Changing an antibody against a Flavobacteriales TonB domain protein

The surface this antibody covers is made of helix and neighboring loops, where acidic and polar side chains mix with a few aromatic and basic ones. It belongs to a TonB C-terminal domain-containing protein from a Flavobacteriales bacterium. The complexes described here are models, and the binding outcomes are predictions drawn from them, not measurements.

Target sequence: MNKLIITLFLIVPLVGLSQSSEELKFDELFTQLDTMPTYVDGEEALLQFFNENSSMKFIKKKKYGSLVSINFIVSKEGKVYEPKVLVSTTKEKGEEVKRLILLTHWEPGIRKGKKVNVSHNLVVNVE

Starting antibody Fv: VH: QVQLVQSGAEVKKPGASVKVSCKASGYRFLDYAMHWVRQAPGQGLEWIGKINPASGKKHFNQKFEDRATLTVDRSTSTVYMELSSLRSEDTAVYYCAKRDYKGRVYWGQGTTVTVSS VL: DIQMTQSPSSLSASVGDRVTITCRTSGNDDDYFAWYQQKPGKAPKLLIYNADNLEDAVPSRFSGSGSGTDYTLTISSLQPEDFATYYCQHGDKYSWTFGGGTKVEIK

The predicted pose of the binder on its target:
Amino acid sequence: MNKLIITLFLIVPLVGLSQSSEELKFDELFTQLDTMPTYVDGEEALLQFFNENSSMKFIKKKKYGSLVSINFIVSKEGKVYEPKVLVSTTKEKGEEVKRLILLTHWEPGIRKGKKVNVSHNLVVNVE
Amino acid sequence: QVQLVQSGAEVKKPGASVKVSCKASGYRFLDYAMHWVRQAPGQGLEWIGKINPASGKKHFNQKFEDRATLTVDRSTSTVYMELSSLRSEDTAVYYCAKRDYKGRVYWGQGTTVTVSS
Amino acid sequence: DIQMTQSPSSLSASVGDRVTITCRTSGNDDDYFAWYQQKPGKAPKLLIYNADNLEDAVPSRFSGSGSGTDYTLTISSLQPEDFATYYCQHGDKYSWTFGGGTKVEIK
């Protein structure tokens, strides 16, 4: 789990984090954003991160059976919640992408100058 | 602004160990592997190994696997490479290096290790 | 293990010549590939990353090409300051491998 979140809540129990996840507003978060959630340095950096943290190979070019599509929530703190595999040719590839996305930290979405919780989709290719 | 700052030169006797540090700054330390490469005088570049600073997972060139140790101090964004049972042929400049998301590779300034009687 | 063959091991050329250095690797299409220049007593200097991207401040006479198993560094018009040793580098998810080097001597 992200140590920064733990540090910020040294005197506050885990209840504070659960309260943040309960404030998600799905329909407001992905249709009226000023700024979409981003991974620092973009999707190429995310791909490199996945390759460093997995025994599977993540590739730039689509190949037969490589596609995995995943939906997840990026909180206003940049943490990932509730990953759901939308498309995957094998269960193993989908579960691995779910595991990996939970290790990531994102720049949150912005709506009217404020950080907001948002649903986000990602497509990756796994050999 | 990526910077990899290495510890100073070392002079060692055969059979000793050396520990070289590499302090990283200017990027998300936990997102990128740290590699170690050496170059003996008049020789080519030789990859030693890498460490994932988030997980601590390591991979080594088989040549060094029995003698090299890679560790990380996440609180100081520092990676350490230790080479034991030193021989005269371990005399080299030792570099840390990282590849960024665009494929650019950044190198530390190098640490000269001299192994002599 | 990744096998790397860099050719030639050395060459002599005149200022203005076109110089070509090749590396053959057992790696895959999606693997990382780069070229370095090294002058005596100095650290390696990145020239080309991701096979064909020119690093900042590197003269445009340098270019890289290739994919899969065959990669080429080209110097279109050799200059006196290009006297150096050149190395190719391959990287996959586990390891890096360097070519044996090509020493370029100016006649």
């Amino acid at each position: 789990m992200n140590k920064l979140i733990i540090t910020l809540f040294l005197i506050v129990p885990l209840v504070g984090l659960s309260q943040s996840s309960e404030e998600l507003k799905f329909d407001e978060l992905f249709t009226q954003l000023d700024t979409m959630p981003t991974y620092v340095d973009g999707e190429e950096a995310l791909l490199q991160f996945f390759n460093e943290n997995s025994s599977m190979k993540f590739i730039k070019k689509k190949k037969y059976g490589s596609l995995v599509s995943i939906n997840f929530i990026v909180s206003k703190e940049g943490k990932v919640y509730e990953p759901k595999v939308l498309v995957s040719t094998t269960k193993e590839k989908g579960e691995e992408v779910k595991r990996l996305i939970l290790l990531t930290h994102w720049e949150p979405g912005i709506r009217k100058g404020k950080k907001v919780n948002v649903s986000h989709n990602l497509v990756v290719n796994v050999e | 602004q990526v910077q990899l700052v290495q510890s100073g030169a070392e002079v060692k006797k055969p059979g000793a160990s050396v520990k070289v540090s590499c302090k990283a700054s200017g990027y998300r330390f936990l997102d990128y592997a740290m590699h170690w490469v050496r170059q003996a005088p008049g020789q080519g570049l030789e990859w030693i190994g890498k460490i994932n600073p988030a997980s601590g997972k390591k991979h080594f060139n088989q040549k060094f696997e029995d003698r090299a140790t890679l560790t990380v101090d996440r609180s100081t964004s520092t990676v350490y490479m230790e080479l034991s049972s030193l021989r005269s042929e371990d005399t080299a400049v030792y570099y840390c290096a990282k590849r960024d998301y665009k494929g650019r590779v950044y190198w530390g300034q190098g640490t000269t290790v001299t192994v002599s009687s | 293990d990744i096998q790397m063959t860099q050719s030639p091991s050395s060459l002599s050329a005149s200022v203005g010549d076109r110089v070509t250095i090749t590396c053959r690797t057992s790696g895959n299409d999606d693997d990382y590939f780069a070229w370095y220049q090294q002058k005596p007593g100095k650290a390696p200097k990145l020239l080309i990353y991701n096979a064909d991207n020119l690093e900042d401040a590197v003269p445009s006479r340098f270019s890289g090409s290739g994919s899969g198993t065959d990669y080429t560094l080209t110097i279109s018009s050799l200059q006196p300051e290009d006297f150096a040793t050149y190395y190719c580098q391959h990287g996959d998810k586990y390891s890096w491998t360097f070519g044996g080097g090509t020493k370029v001597e100016i006649k």

The helical part of the site includes target Ala45, Gln48, Phe49, Glu52 and Asn53, flanked by loops that carry Tyr39 to Asp41 and Ser54 to Lys57. Antibody residues are marked HC for the heavy chain and LC for the light chain, and are numbered sequentially along each. Every candidate is made from, and compared with, the working design, meaning the best one so far. The starting antibody cannot be placed reliably on the target, so its contacts are unknown.

The first candidate has asparagine in place of HC Tyr101, in CDR-H3. The change is predicted to impair binding. It trades a broad aromatic ring for a short polar amide, so lost packing surface may be the cost, but neither version has a dependable placement to show it.

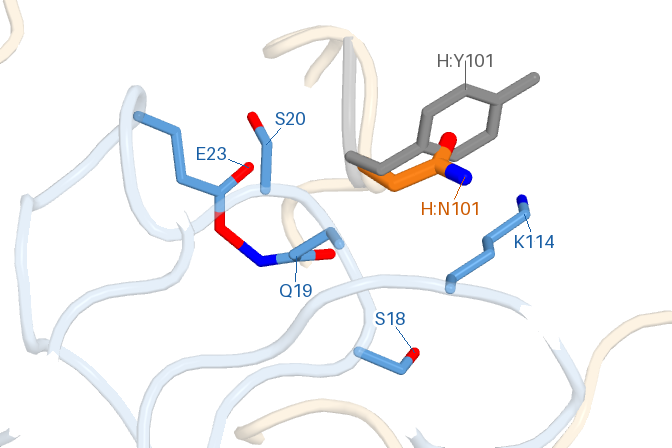
Asparagine (orange) in place of HC Tyr101 (gray), with the old binder laid onto the new pose and target Ser18, Gln19, Ser20, Glu23 and Lys114 in blue. Throughout, dashed lines are the polar contacts of just the one model drawn; the text goes by what most predictions agree on, which may be fewer bonds.

Next comes methionine in place of the same HC Tyr101. This is computed to be unfavorable, and the binding geometry remains uncertain. Methionine is sizeable and hydrophobic, which suggests that those properties alone do not replace tyrosine's flat ring and hydroxyl.

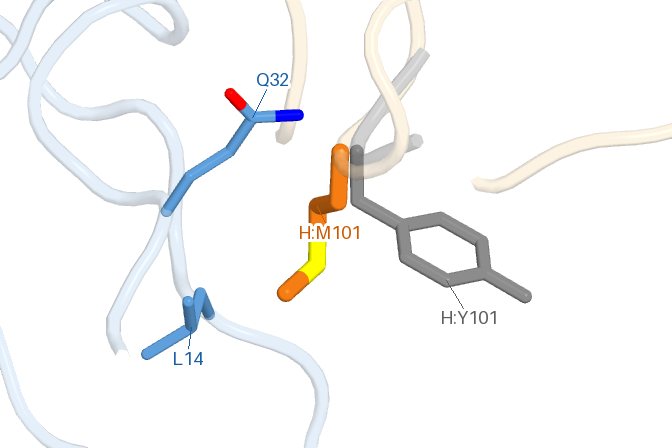
Methionine in place of HC Tyr101, with the old binder laid onto the new pose and target Leu14 and Gln32 drawn.

In CDR-H2, a candidate carries glutamine in place of HC Lys50, whose partners are unknown. It is expected to reduce affinity. Glutamine can still form hydrogen bonds but has no positive charge, which might matter against a partly acidic site. There are no trustworthy contacts to test that idea.

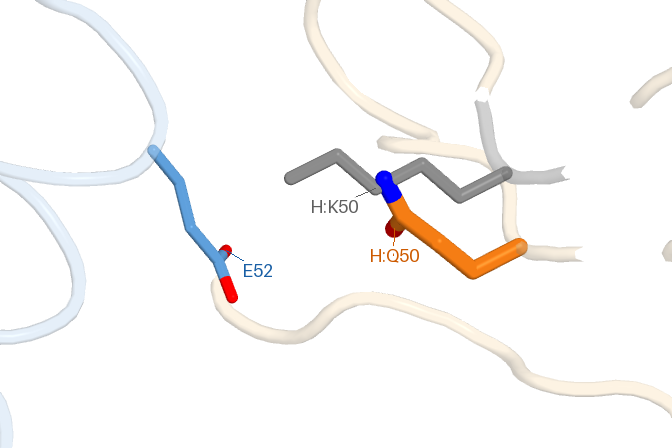
Glutamine in place of HC Lys50, shown with target Glu52.

Turning to CDR-L1, the next change is glycine in place of LC Asp30. It is predicted to diminish binding. Glycine removes a carboxylate and loosens the backbone, and with the complex still poorly defined, either could be responsible.

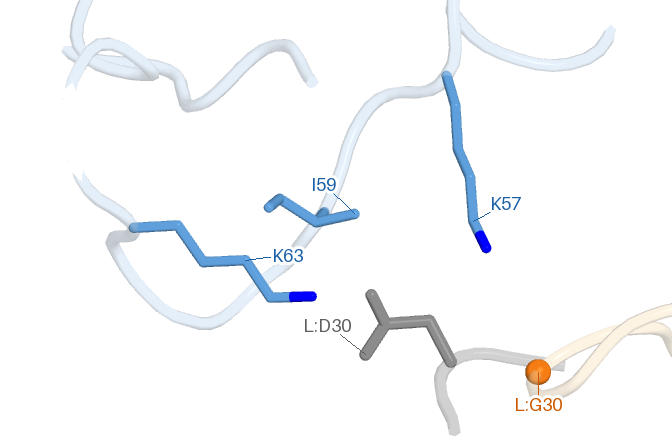
Glycine in place of LC Asp30, shown with target Lys57, Ile59 and Lys63.

Another candidate puts histidine in place of HC Lys50. The result is computed to be unfavorable, again without a settled placement. Histidine, like glutamine, is shorter than lysine and is mostly uncharged at neutral pH, so lysine's reach or charge may be useful here.

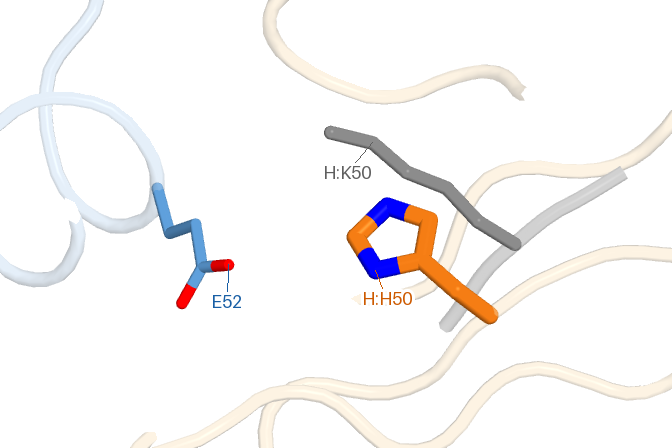
Histidine in place of HC Lys50, shown with target Glu52.

In CDR-H1, threonine goes in place of HC Ala33. This is predicted to impair binding. Threonine branches right next to the backbone and may need more room than the position offers, though the model is too uncertain to reveal any crowding.

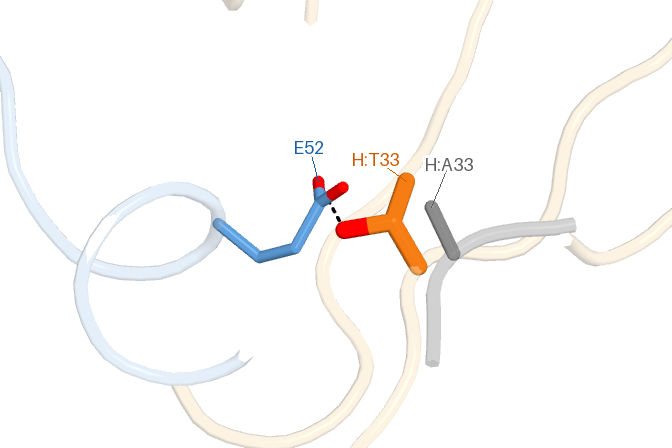
Threonine in place of HC Ala33, shown with target Glu52.

The same loop then receives tyrosine in place of HC Arg28. Affinity is expected to be reduced. No contacts can be assigned, but a stiff, neutral ring may be a poor substitute for a flexible, positively charged hydrogen-bond donor.

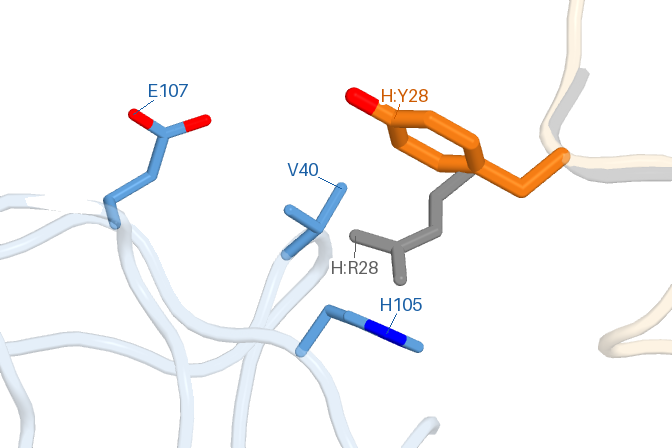
Tyrosine in place of HC Arg28, shown with target Val40, His105 and Glu107.

Back in CDR-L1, a candidate has glutamate in place of LC Asp31. The change is predicted to diminish binding, and the starting antibody remains the working design. Since the charge is the same, the extra methylene is the likely cause, although no reliable geometry shows why.

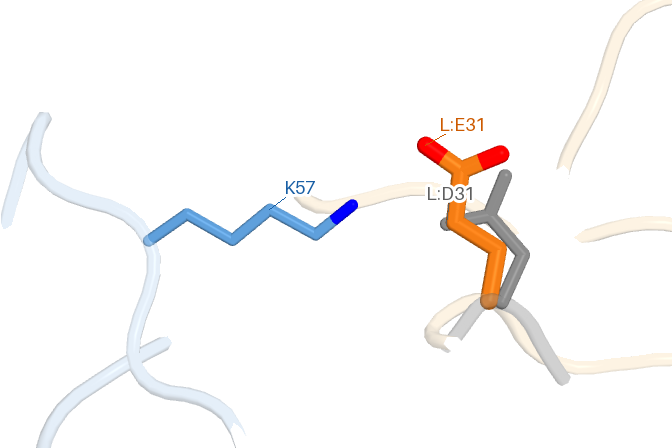
Glutamate in place of LC Asp31, shown with target Lys57.

The next candidate has glycine in place of HC Asn52, a CDR-H2 residue with no established contacts. The modelled interface improves greatly, and this becomes the working design. The antibody now takes a defined position, with HC Gly52 just grazing target Asn53. So faint a contact is unlikely to account for the gain. More plausibly, removing the asparagine side chain lets the loop settle close to the target helix.

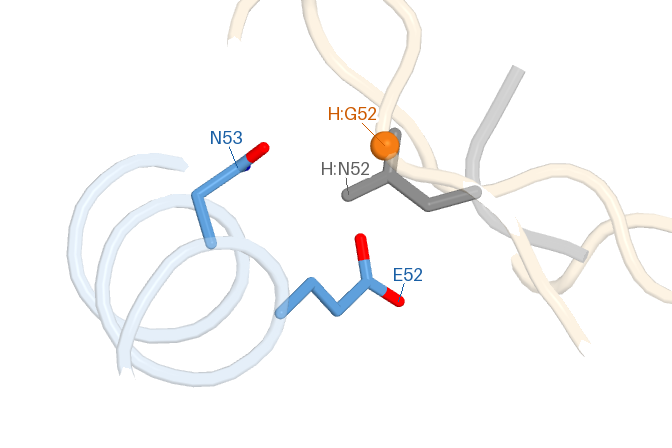
Glycine in place of HC Asn52, shown with target Glu52 and Asn53.

That design is given alanine in place of HC Gly52, the residue that grazes target Asn53. This is expected to enhance affinity, and the alanine is carried forward. HC Ala52 rests against target Glu52. Elsewhere, HC Lys57 loses a hydrogen bond to target Ser55, and LC Tyr94 loses one to that serine's backbone. A methyl group that fills a small gap and steadies the loop seems to be worth more than those bonds.

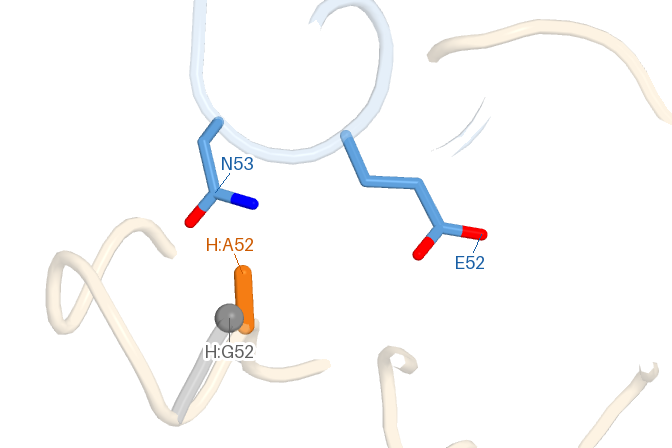
Alanine in place of HC Gly52, shown with target Glu52 and Asn53.

Next is histidine in place of HC Tyr32, a CDR-H1 residue that hydrogen-bonds to target Asp41 and lies against target Gln48. The modelled interface deteriorates. Histidine makes only glancing contact with target Gln48 and Glu52, and the bond to Asp41 is gone. The smaller ring probably cannot span the distance that tyrosine covers in offering its hydroxyl to the carboxylate.

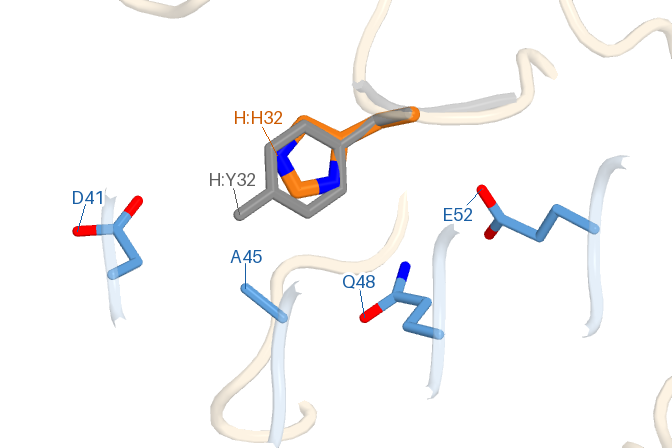
Histidine in place of HC Tyr32, shown with target Asp41, Ala45, Gln48 and Glu52.

Aspartate is then tried in place of HC Tyr101, which in the working design sits against target Asp41 and Ala45. The change is computed to be unfavorable. The aspartate still touches Asp41, bringing negative charges together, and no longer packs against Ala45. HC Asp31 also ends up near target Asp41. Repulsion probably contributes, but since asparagine and methionine also fare worse in the starting antibody, loss of the aromatic ring is the likely common thread.

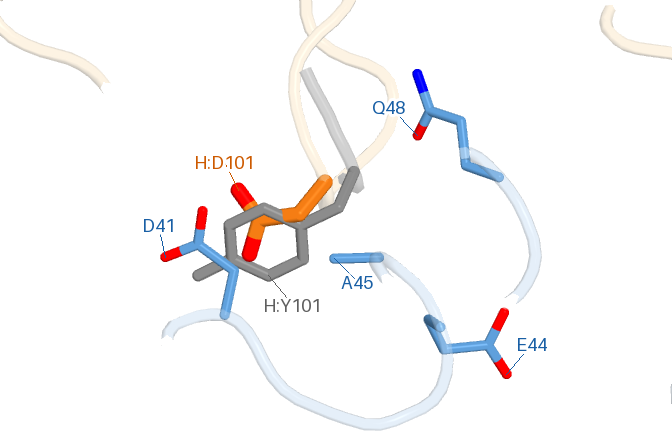
Aspartate in place of HC Tyr101, shown with target Asp41, Glu44, Ala45 and Gln48.

Another candidate carries tyrosine in place of HC Ala52, whose contact is with target Glu52. It is predicted to impair binding severely. The tyrosine reaches target Phe49, Glu52 and Asn53, and HC Arg99 gains a salt bridge to Glu52. However, HC Ala33 loses its packing against Glu52, and HC Ser55 loses both its backbone hydrogen bond to Asn53 and its packing there. The ring appears to wedge its neighbors away from the helix, so a residue can touch more of the target while the overall fit suffers.

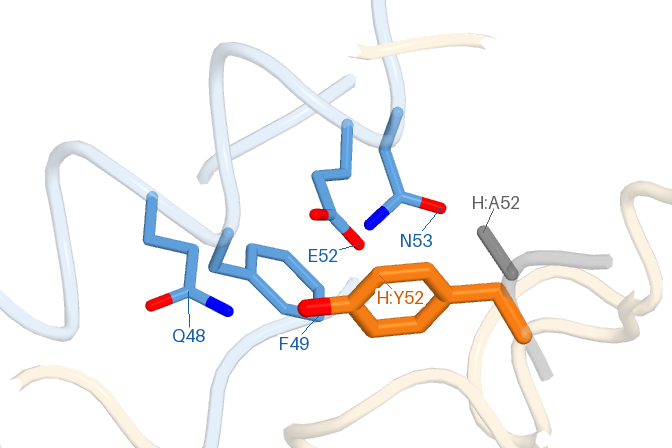
Tyrosine in place of HC Ala52, shown with target Gln48, Phe49, Glu52 and Asn53.

In CDR-L3, glycine goes in place of LC Lys93, which hydrogen-bonds to the backbone of target Asn51, Ser54 and Met56 and leans on target Lys57. Predicted binding is essentially unchanged, and the working design keeps its lysine. The glycine only brushes target Asn51 and Glu52. Meanwhile HC Lys50 gains a hydrogen bond to the backbone of target Glu52, HC Ala52 meets target Asn53, and HC Arg99 packs against target Gln48, while HC Lys57 loses contact with target Ser54. The heavy-chain gains may offset what is lost with the lysine.

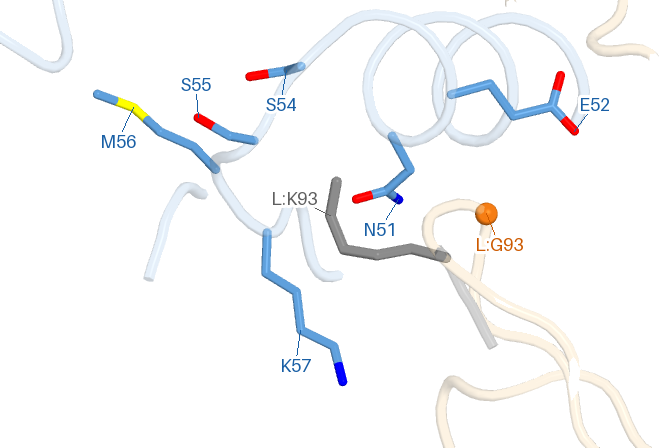
Glycine in place of LC Lys93, shown with target Asn51, Glu52, Ser54, Ser55, Met56 and Lys57.

The following candidate has histidine in place of HC Lys57, a CDR-H2 residue lying along target Asn53, Ser54 and Ser55. The change is computed to be roughly neutral and is not kept. Histidine covers the same residues, and HC Ala52 picks up contact with target Asn53. This position seems to supply packing that either side chain can provide, with little need for a full positive charge.

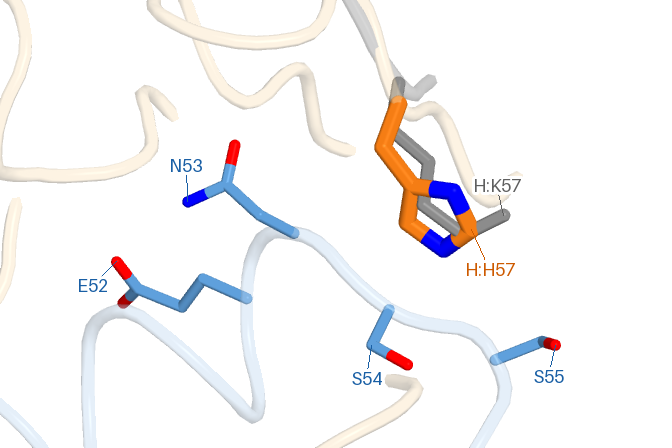
Histidine in place of HC Lys57, shown with target Glu52, Asn53, Ser54 and Ser55.

Isoleucine is then put in place of HC Ala52, which rests on target Glu52. This is expected to reduce affinity sharply. Isoleucine contacts target Glu52 and Asn53, and HC Arg99 forms a salt bridge with Glu52. As with tyrosine, HC Ala33 comes away from Glu52, and HC Ser55 gives up its backbone hydrogen bond and packing with Asn53. The same losses from an aromatic and an aliphatic side chain point to bulk as the problem.

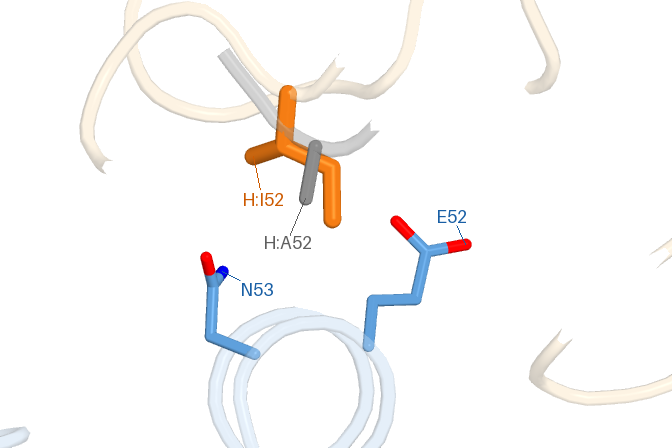
Isoleucine in place of HC Ala52, shown with target Glu52 and Asn53.

The best design overall differs from the start only by alanine in place of HC Asn52, reached by way of glycine. It is predicted to bind far better than the starting antibody, and its interface is modelled with confidence.

Final sequence: VH: QVQLVQSGAEVKKPGASVKVSCKASGYRFLDYAMHWVRQAPGQGLEWIGKIAPASGKKHFNQKFEDRATLTVDRSTSTVYMELSSLRSEDTAVYYCAKRDYKGRVYWGQGTTVTVSS VL: DIQMTQSPSSLSASVGDRVTITCRTSGNDDDYFAWYQQKPGKAPKLLIYNADNLEDAVPSRFSGSGSGTDYTLTISSLQPEDFATYYCQHGDKYSWTFGGGTKVEIK

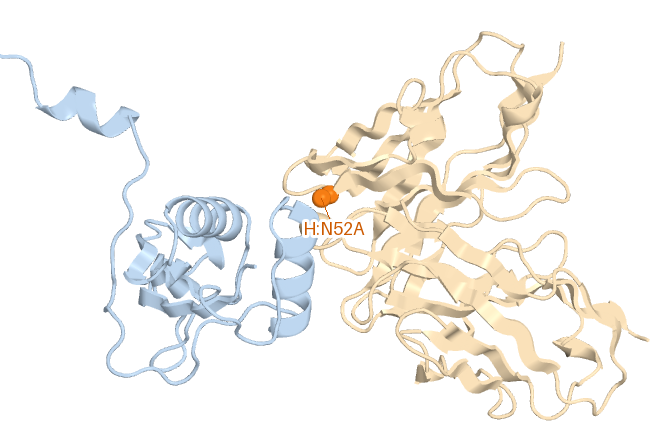
The whole final complex, with the target in pale blue, the antibody in pale orange and the alanine in place of HC Asn52 as orange spheres.

The predictions favor, above all, a close approach to the target helix at Glu52 and Asn53. HC position 52 needs a very small residue, with alanine ahead of glycine and both well ahead of asparagine, isoleucine and tyrosine. HC Ala33 also rests on target Glu52 and is preferred to threonine, while HC Ser55 packs against and hydrogen-bonds to target Asn53. Near target Asp41, Ala45 and Gln48, the models favor tyrosines at HC positions 32 and 101, the former for packing and a hydrogen bond, the latter for packing.

Around these, HC Arg28 lies against target Val40 and His105 and bonds to the His105 backbone. It is favored over the replacement tried, as are HC Lys50, LC Asp30 and LC Asp31, although those comparisons, like the one at HC Ala33, come from poorly defined complexes. HC Asp31 bonds to target Tyr39, HC Ala54 meets target Phe49, and the HC Arg99 backbone bonds to target Gln48, but no candidate changes these residues or HC Ser55. There is more freedom along the target loop from Ser54 to Lys57, where HC position 57 accepts histidine and LC position 93 accepts glycine. The predictions argue against negative charge at HC position 101 beside target Asp41, against giving up either tyrosine, and most strongly against bulk at HC position 52, even when it brings new contacts.